# Changing a nanobody's interface with an Lrp/AsnC protein

The target is an Lrp/AsnC ligand binding domain-containing protein from a Candidatus Bathyarchaeota archaeon, or possibly one domain of it.

Target sequence: MQISVYILVEVERGEPWQVASEISRIEGVKTAHAVTGQYDIIVYAELDSLETLKDVIKRIHAIEGVQHTQTAVCLP

Starting nanobody: EVQLVESGGGLVQPGRSLTLSCAASGFRFKGDLTGWYRQAPGKQRELVAAIMVAYFEIADSVKGRFTISRDNAKNSIYLQMNSLRPEDTALYYCAAIPMSTGTIYWGQGTQVTVSS

The predicted pose of the binder on its target:
Amino acid sequence: MQISVYILVEVERGEPWQVASEISRIEGVKTAHAVTGQYDIIVYAELDSLETLKDVIKRIHAIEGVQHTQTAVCLP
Amino acid sequence: EVQLVESGGGLVQPGRSLTLSCAASGFRFKGDLTGWYRQAPGKQRELVAAIMVAYFEIADSVKGRFTISRDNAKNSIYLQMNSLRPEDTALYYCAAIPMSTGTIYWGQGTQVTVSS
């Protein structure tokens, strides 16, 4: 099973490039780009299970500075 | 405030079936990751089944015997447990994992005991 997701990340004032770099090291994350607009980072990930998706979300929220996320899951 | 209420546990003989139910308030199962975990005495809590939209995942130890489903109108998820074995004896927890926070919400658990 492969699950493709886009995760929009809002970072508290500071350093979205550093947070994006940390996110990019999470297994399954393909890209993590600091961006302009309402959100600070757009993440694309390809994951092999729902348990892995849960773990990725928890790891993103554990990063200092992460305030909110919104996840769009690609339907099969 | 997220509240999860499990029901349907009990004492059953091996080979029989049970259906567990979990009703949610303050949380919508429709778009978020939800599922069932279990914990036997002296063991770590383990995933049994998870569902999110059109995706589902069943633990290898129960594959072919357990299925998960969701009823959006009742804001509930279910675990159908067939061909129950003594090793399925555990406290079964409903879990909700809102994707916006990564926090895991747990119900109080419903006991399933499989013995002769």

Nothing here is measured experimentally: structures and binding effects are computational predictions. Numbering is sequential along each chain, without an antibody scheme.

The nanobody lies across a target helix. CDR2 surrounds target L50 at the helix's start and reaches both ends of the target chain, while framework residues Y37 and L47 meet target E51. CDR3 covers target K54 and I57 and extends to a neighbouring strand. Each candidate is made from and compared with the parent sequence, the best design so far.

## L33→A and E57→N

In CDR1, L33 rests against target L50 and K54; in CDR2, E57 hydrogen-bonds to the backbone of target L50 and E51. With alanine and asparagine in their places, predicted binding is greatly reduced. No reliable binding position emerges, and either shortened side chain could be responsible.

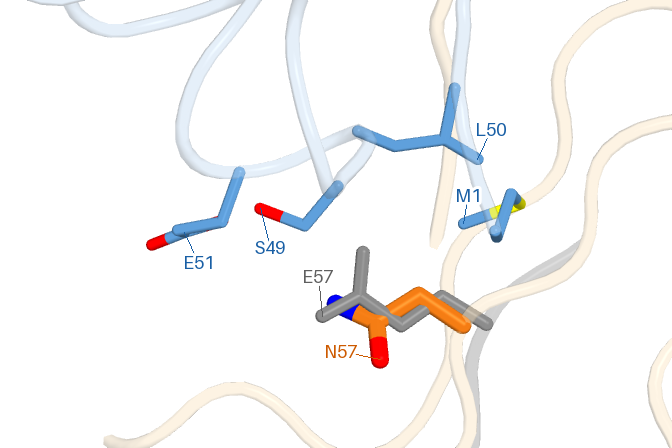
E57→N overlaid on the parent's pose, with the old side chain gray, the new one orange, and target M1, S49, L50 and E51 blue. In every panel, a dashed line is a polar contact in that particular model; the text follows the consensus of the predictions, so the two can differ.

## I58→A and P98→D

Neither I58 in CDR2 nor P98 in CDR3 touches the target consistently. With alanine and aspartate, the modelled interface improves, and both changes carry forward.

The new residues also lack steady contacts, suggesting an indirect effect on loop shape. Binder Y37, E57 and I97 gain packing against target E51, M1 and I57, respectively. Binder M99 loses contact with target L53, and S100 loses a backbone hydrogen bond to target T69.

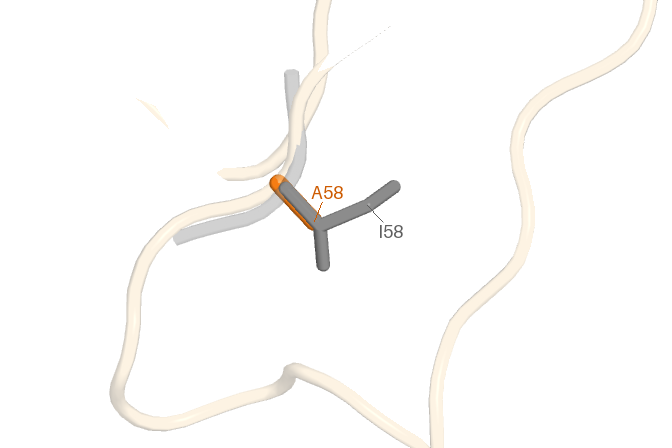
I58→A, with no target residue near enough to draw.

## E57→G and I97→Y

Glycine replaces E57, which now lies against target M1, S49 and L50 besides making its hydrogen bonds. Tyrosine replaces CDR3's I97, which contacts target K54 and I57. This candidate is expected to be a much weaker binder and has no dependable placement. Lost bonds or crowding by the ring could explain it.

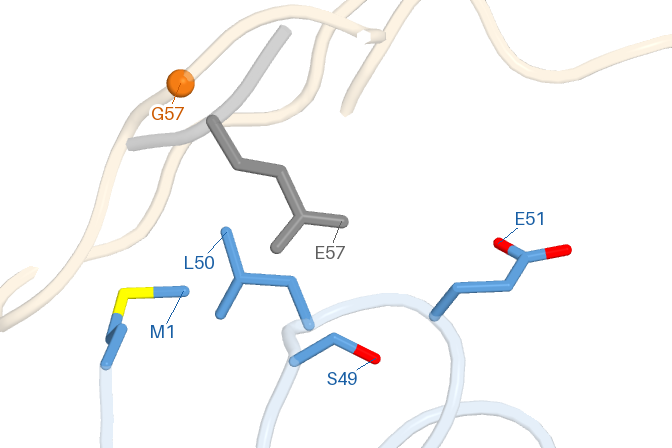
E57→G overlaid on the parent's pose, near target L50 and E51.

## E57→A

Alanine removes the carboxylate that bonds to the backbone of target L50 and E51. Predicted binding falls sharply, leaving no convincing complex. This isolates E57's importance. Backbone NH groups at a helix's start lack partners within the helix, and glutamate probably caps them.

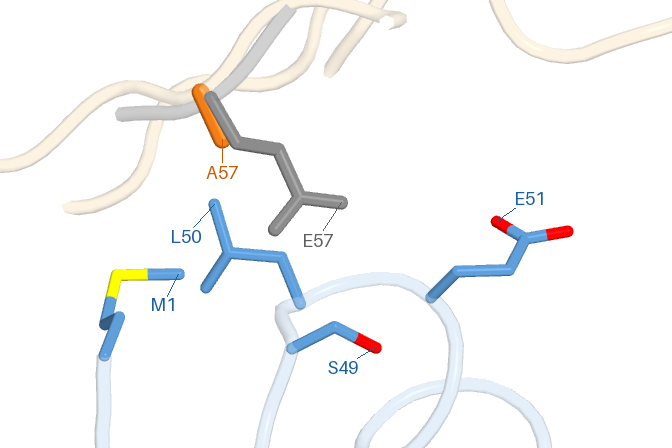
E57→A overlaid on the parent's pose, beside target S49, L50 and E51.

## A50→W and M99→S

CDR2's A50 sits against target L50. CDR3's M99 contacts target I57 and T71, and its backbone bonds to target H61 and T69. The pair of changes makes binding far less likely by the model, which cannot place the nanobody confidently. Tryptophan may be too bulky, serine too small, or both.

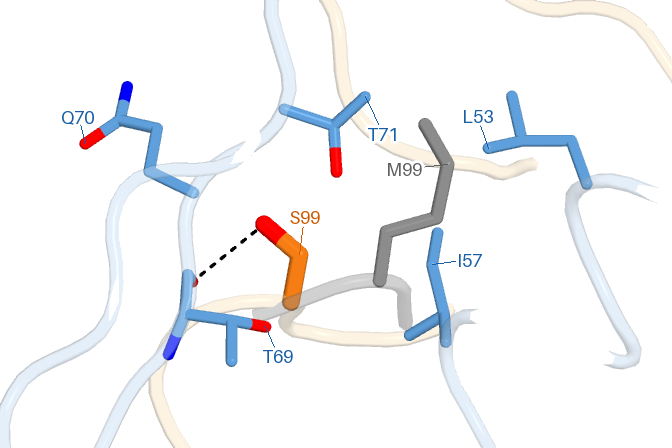
M99→S among target L53, I57 and T71.

## I97→L

I97, lying against target K54 and I57, becomes its isomer leucine. The change is predicted to boost binding and joins the parent sequence.

Leucine keeps the same partners, while binder Y37 loses its packing against target E51, so the contacts do not explain the gain. Branching farther from the backbone may fit the helix surface better.

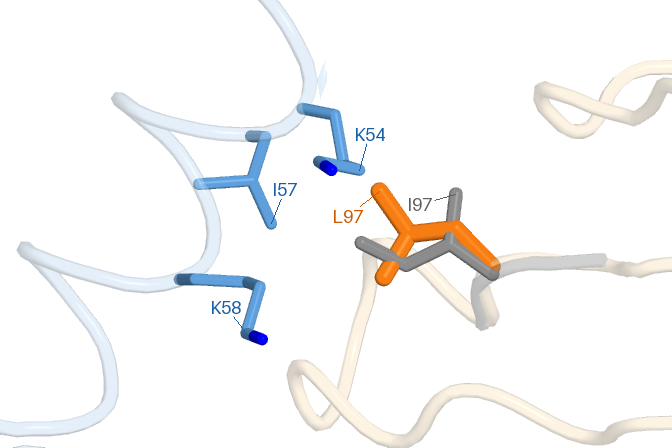
I97→L beside target K54, I57 and K58.

## F56→M and S100→N

CDR2's F56 only grazes target M1 and L50. CDR3's S100 contacts target H68 and bonds through its backbone to target H61 and T69. With methionine and asparagine, predicted binding is reduced. These contacts all persist, leaving the cause unclear.

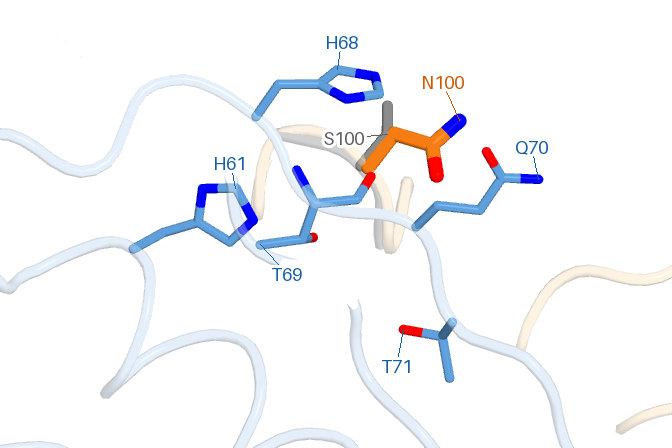
S100→N near target H61, H68 and T69.

## M99→L

Leucine replaces the methionine resting on target I57 and T71. The modelled interface deteriorates, although the packing and backbone bonds remain and binder S100 gains a backbone bond to target T69. Flexible, unbranched methionine may follow this surface more closely.

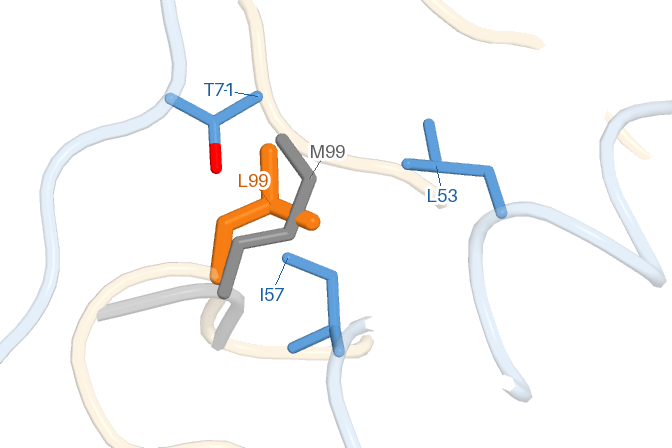
M99→L facing target L53, I57 and T71.

## M99→H

Histidine takes the same position against target I57 and T71. The candidate is expected to bind much more weakly, and its placement is uncertain. A rigid, polar ring probably suits this largely nonpolar patch even less than leucine does.

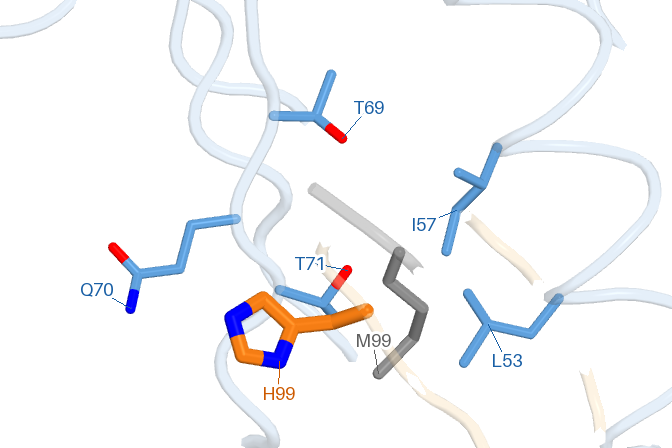
M99→H among target L53, I57 and T71.

## G31→D and A54→G

In the parent sequence, neither G31 in CDR1 nor A54 in CDR2 holds a steady target contact. With aspartate and glycine, predicted binding is improved, and both are kept.

D31 has no consistent partner, and G54 merely brushes target P76. Binder Y37 regains packing against target E51, while M52 and S100 lose theirs against target L53 and H68, respectively. Glycine might relax the CDR2 turn, but neither change is tested alone.

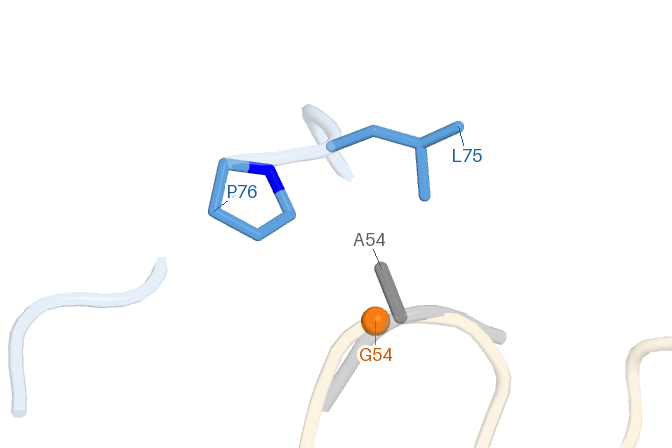
A54→G near target L75 and P76.

## E57→A in the updated parent sequence

Alanine again replaces E57, which still contacts target M1, S49 and L50 and bonds to the helix's start. Binding becomes far less likely by the model, with no trustworthy arrangement. The intervening changes apparently cannot compensate for the missing glutamate.

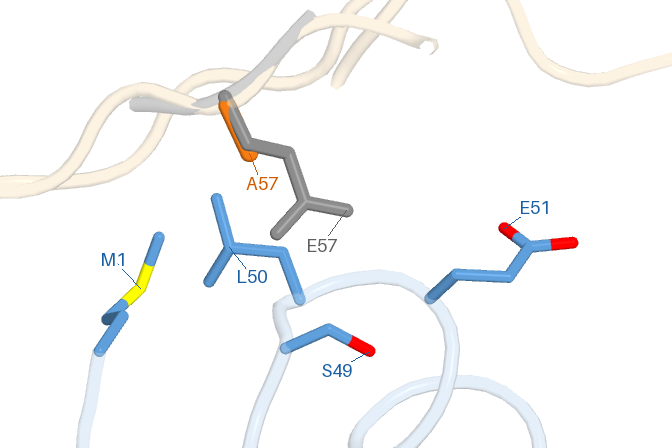
E57→A overlaid on the parent's pose, near target M1, L50 and E51.

## Y55→L

CDR2's Y55 nestles among target M1, I3, L50, V73 and P76 and hydrogen-bonds to the backbone of target C74. Leucine is predicted to diminish binding. It retains only target I3 and L50, probably because it lacks both the ring's reach and the hydroxyl.

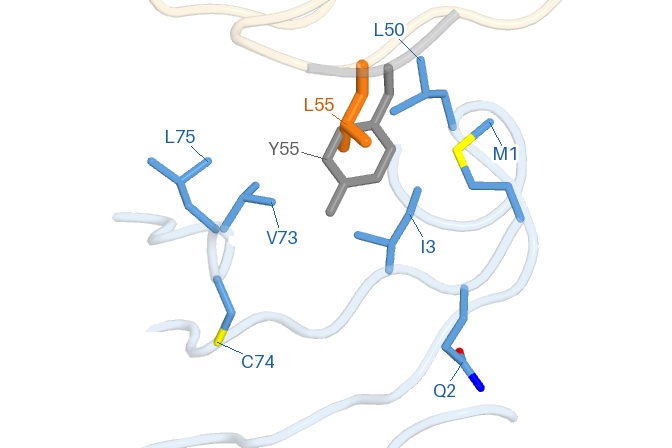
Y55→L among target I3, L50, V73 and C74.

## M52→F and S100→Y

Aromatic rings replace CDR2's M52, which contacts target L50 and V73, and S100, whose backbone bonds to target H61 and T69. The modelled interface deteriorates severely, and no reliable complex remains. Either ring could crowd its site.

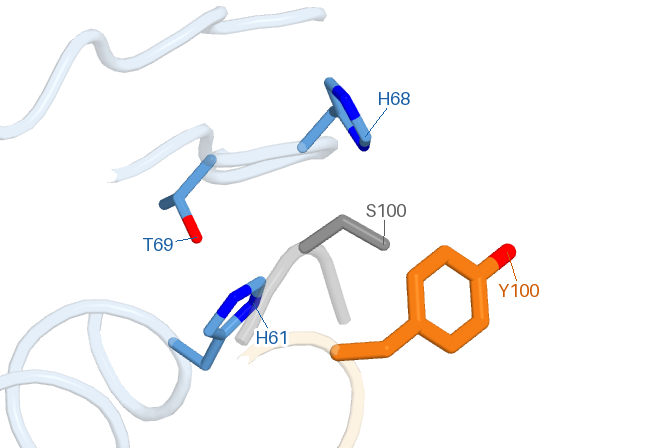
S100→Y beside target H61, H68 and T69.

## E57→I and G102→S

E57 bonds to the backbone of target L50 and E51, while CDR3's G102 skims target I57, K58 and H61. With isoleucine and serine, predicted binding drops steeply and the placement becomes unreliable. Isoleucine cannot cap a helix, though serine may also contribute.

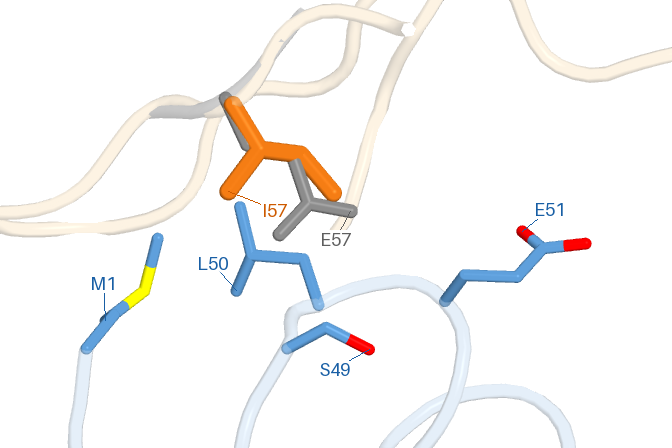
E57→I overlaid on the parent's pose, beside target L50 and E51.

## L97→T and T101→S

In CDR3, L97 covers target K54 and I57, and T101's backbone bonds to target H61. With threonine and serine, the candidate is expected to be a weaker binder.

S101 keeps the bond, but T97 only grazes target K54. Binder M52 and M99 gain contact with target L53, while M99 loses its bond to target H61. Reduced hydrophobic packing at position 97 is a plausible cause, though it is not isolated.

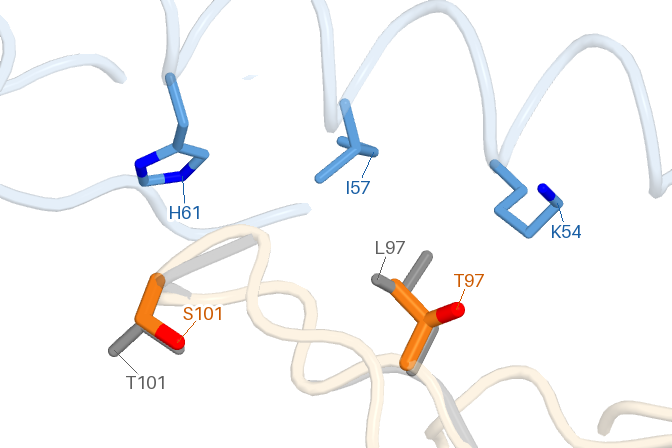
L97→T and T101→S with target K54, I57 and H61.

## Y55→K

Lysine replaces the tyrosine that lies among target I3, L50 and V73 and bonds to target C74. Predicted binding is greatly reduced, with no credible placement. Leucine's milder loss suggests that this hollow tolerates a smaller hydrophobic group better than a charge.

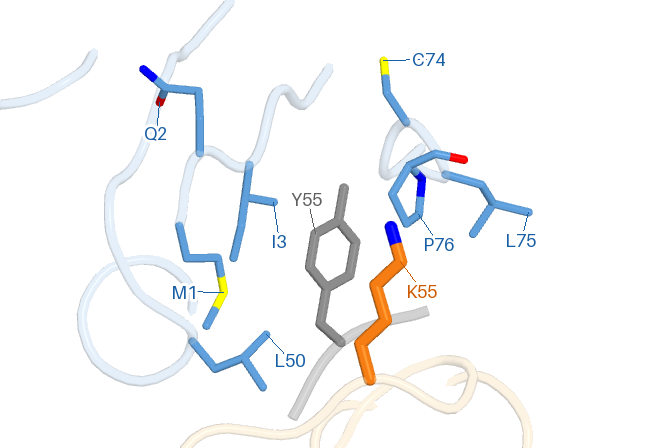
Y55→K overlaid on the parent's pose, among target I3, L50 and C74.

## A50→W and G102→K

Large side chains replace A50, against target L50, and G102, lightly touching target I57, K58 and H61. By the model, this candidate is much less likely to bind and has no clear position. Either site may lack room.

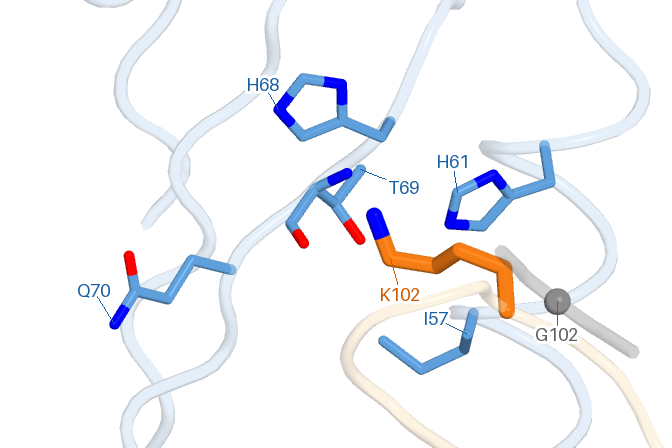
G102→K overlaid on the parent's pose, near target I57 and H61.

## G102→R

Arginine alone replaces the glycine beside target I57, K58 and H61. It is predicted to diminish binding sharply, leaving no dependable complex. Together with the serine and lysine candidates, this suggests that CDR3 needs glycine's small size or backbone freedom here.

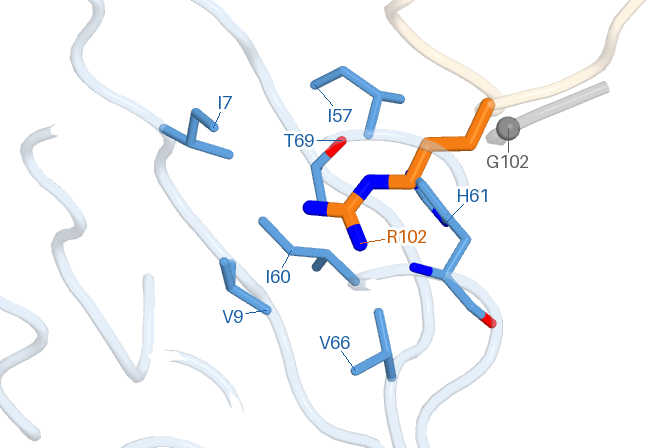
G102→R overlaid on the parent's pose, near target I57, I60 and H61.

## Y55→L and E57→G

Y55 and E57 both contact target L50, and both hydrogen-bond to the target backbone. With leucine and glycine, the modelled interface deteriorates badly and cannot be placed with confidence. Both changes probably contribute, given the single changes at these positions.

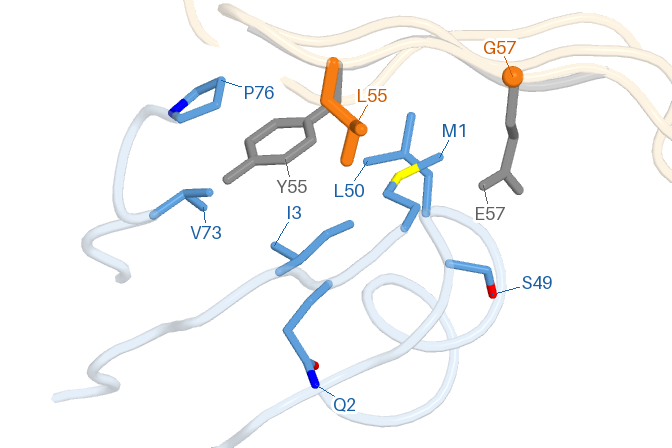
Y55→L and E57→G overlaid on the parent's pose, near target M1, I3 and L50.

## The resulting design

The best design carries G31→D, A54→G, I58→A, I97→L and P98→D. Its interface is confidently modelled, and predicted binding is greatly improved over the start.

Final nanobody: EVQLVESGGGLVQPGRSLTLSCAASGFRFKDDLTGWYRQAPGKQRELVAAIMVGYFEAADSVKGRFTISRDNAKNSIYLQMNSLRPEDTALYYCAALDMSTGTIYWGQGTQVTVSS

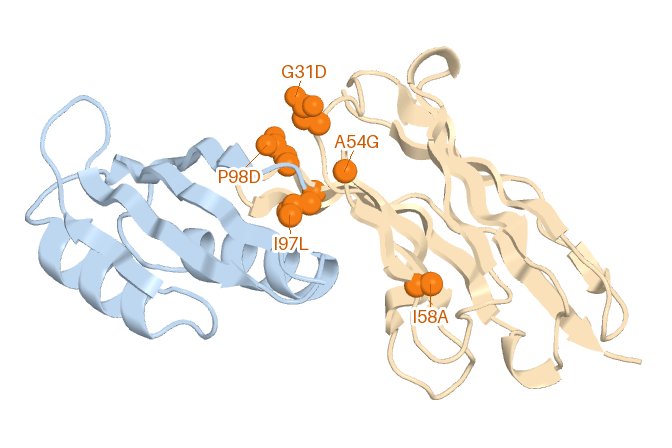
The final complex, with the target pale blue, the binder pale orange and side chains that differ from the start as orange spheres.

## What the predictions favor

In CDR2, the predictions favor glutamate at 57 to meet the target helix's exposed backbone, and tyrosine at 55 to fill the hydrophobic hollow and bond to target C74. Binder L33, A50 and M52 complete the nonpolar surround of target L50, while Y37 and L47 meet target E51.

In CDR3, they favor leucine at 97 against target K54 and I57, flexible methionine at 99, and glycine at 102. The backbone of binder residues 99–101 supplies hydrogen bonds to target H61 and T69, and binder I104 rests on target K54 and K58.

They disfavor removing the carboxylate at binder position 57, placing lysine at 55 or polar groups at 97 and 99, and adding bulk at 102. Large rings at 50, 52 and 100 are also suspect, though tested only in pairs. The predicted gains come from a subtle change of hydrophobic shape and from paired loop changes outside the main contacts.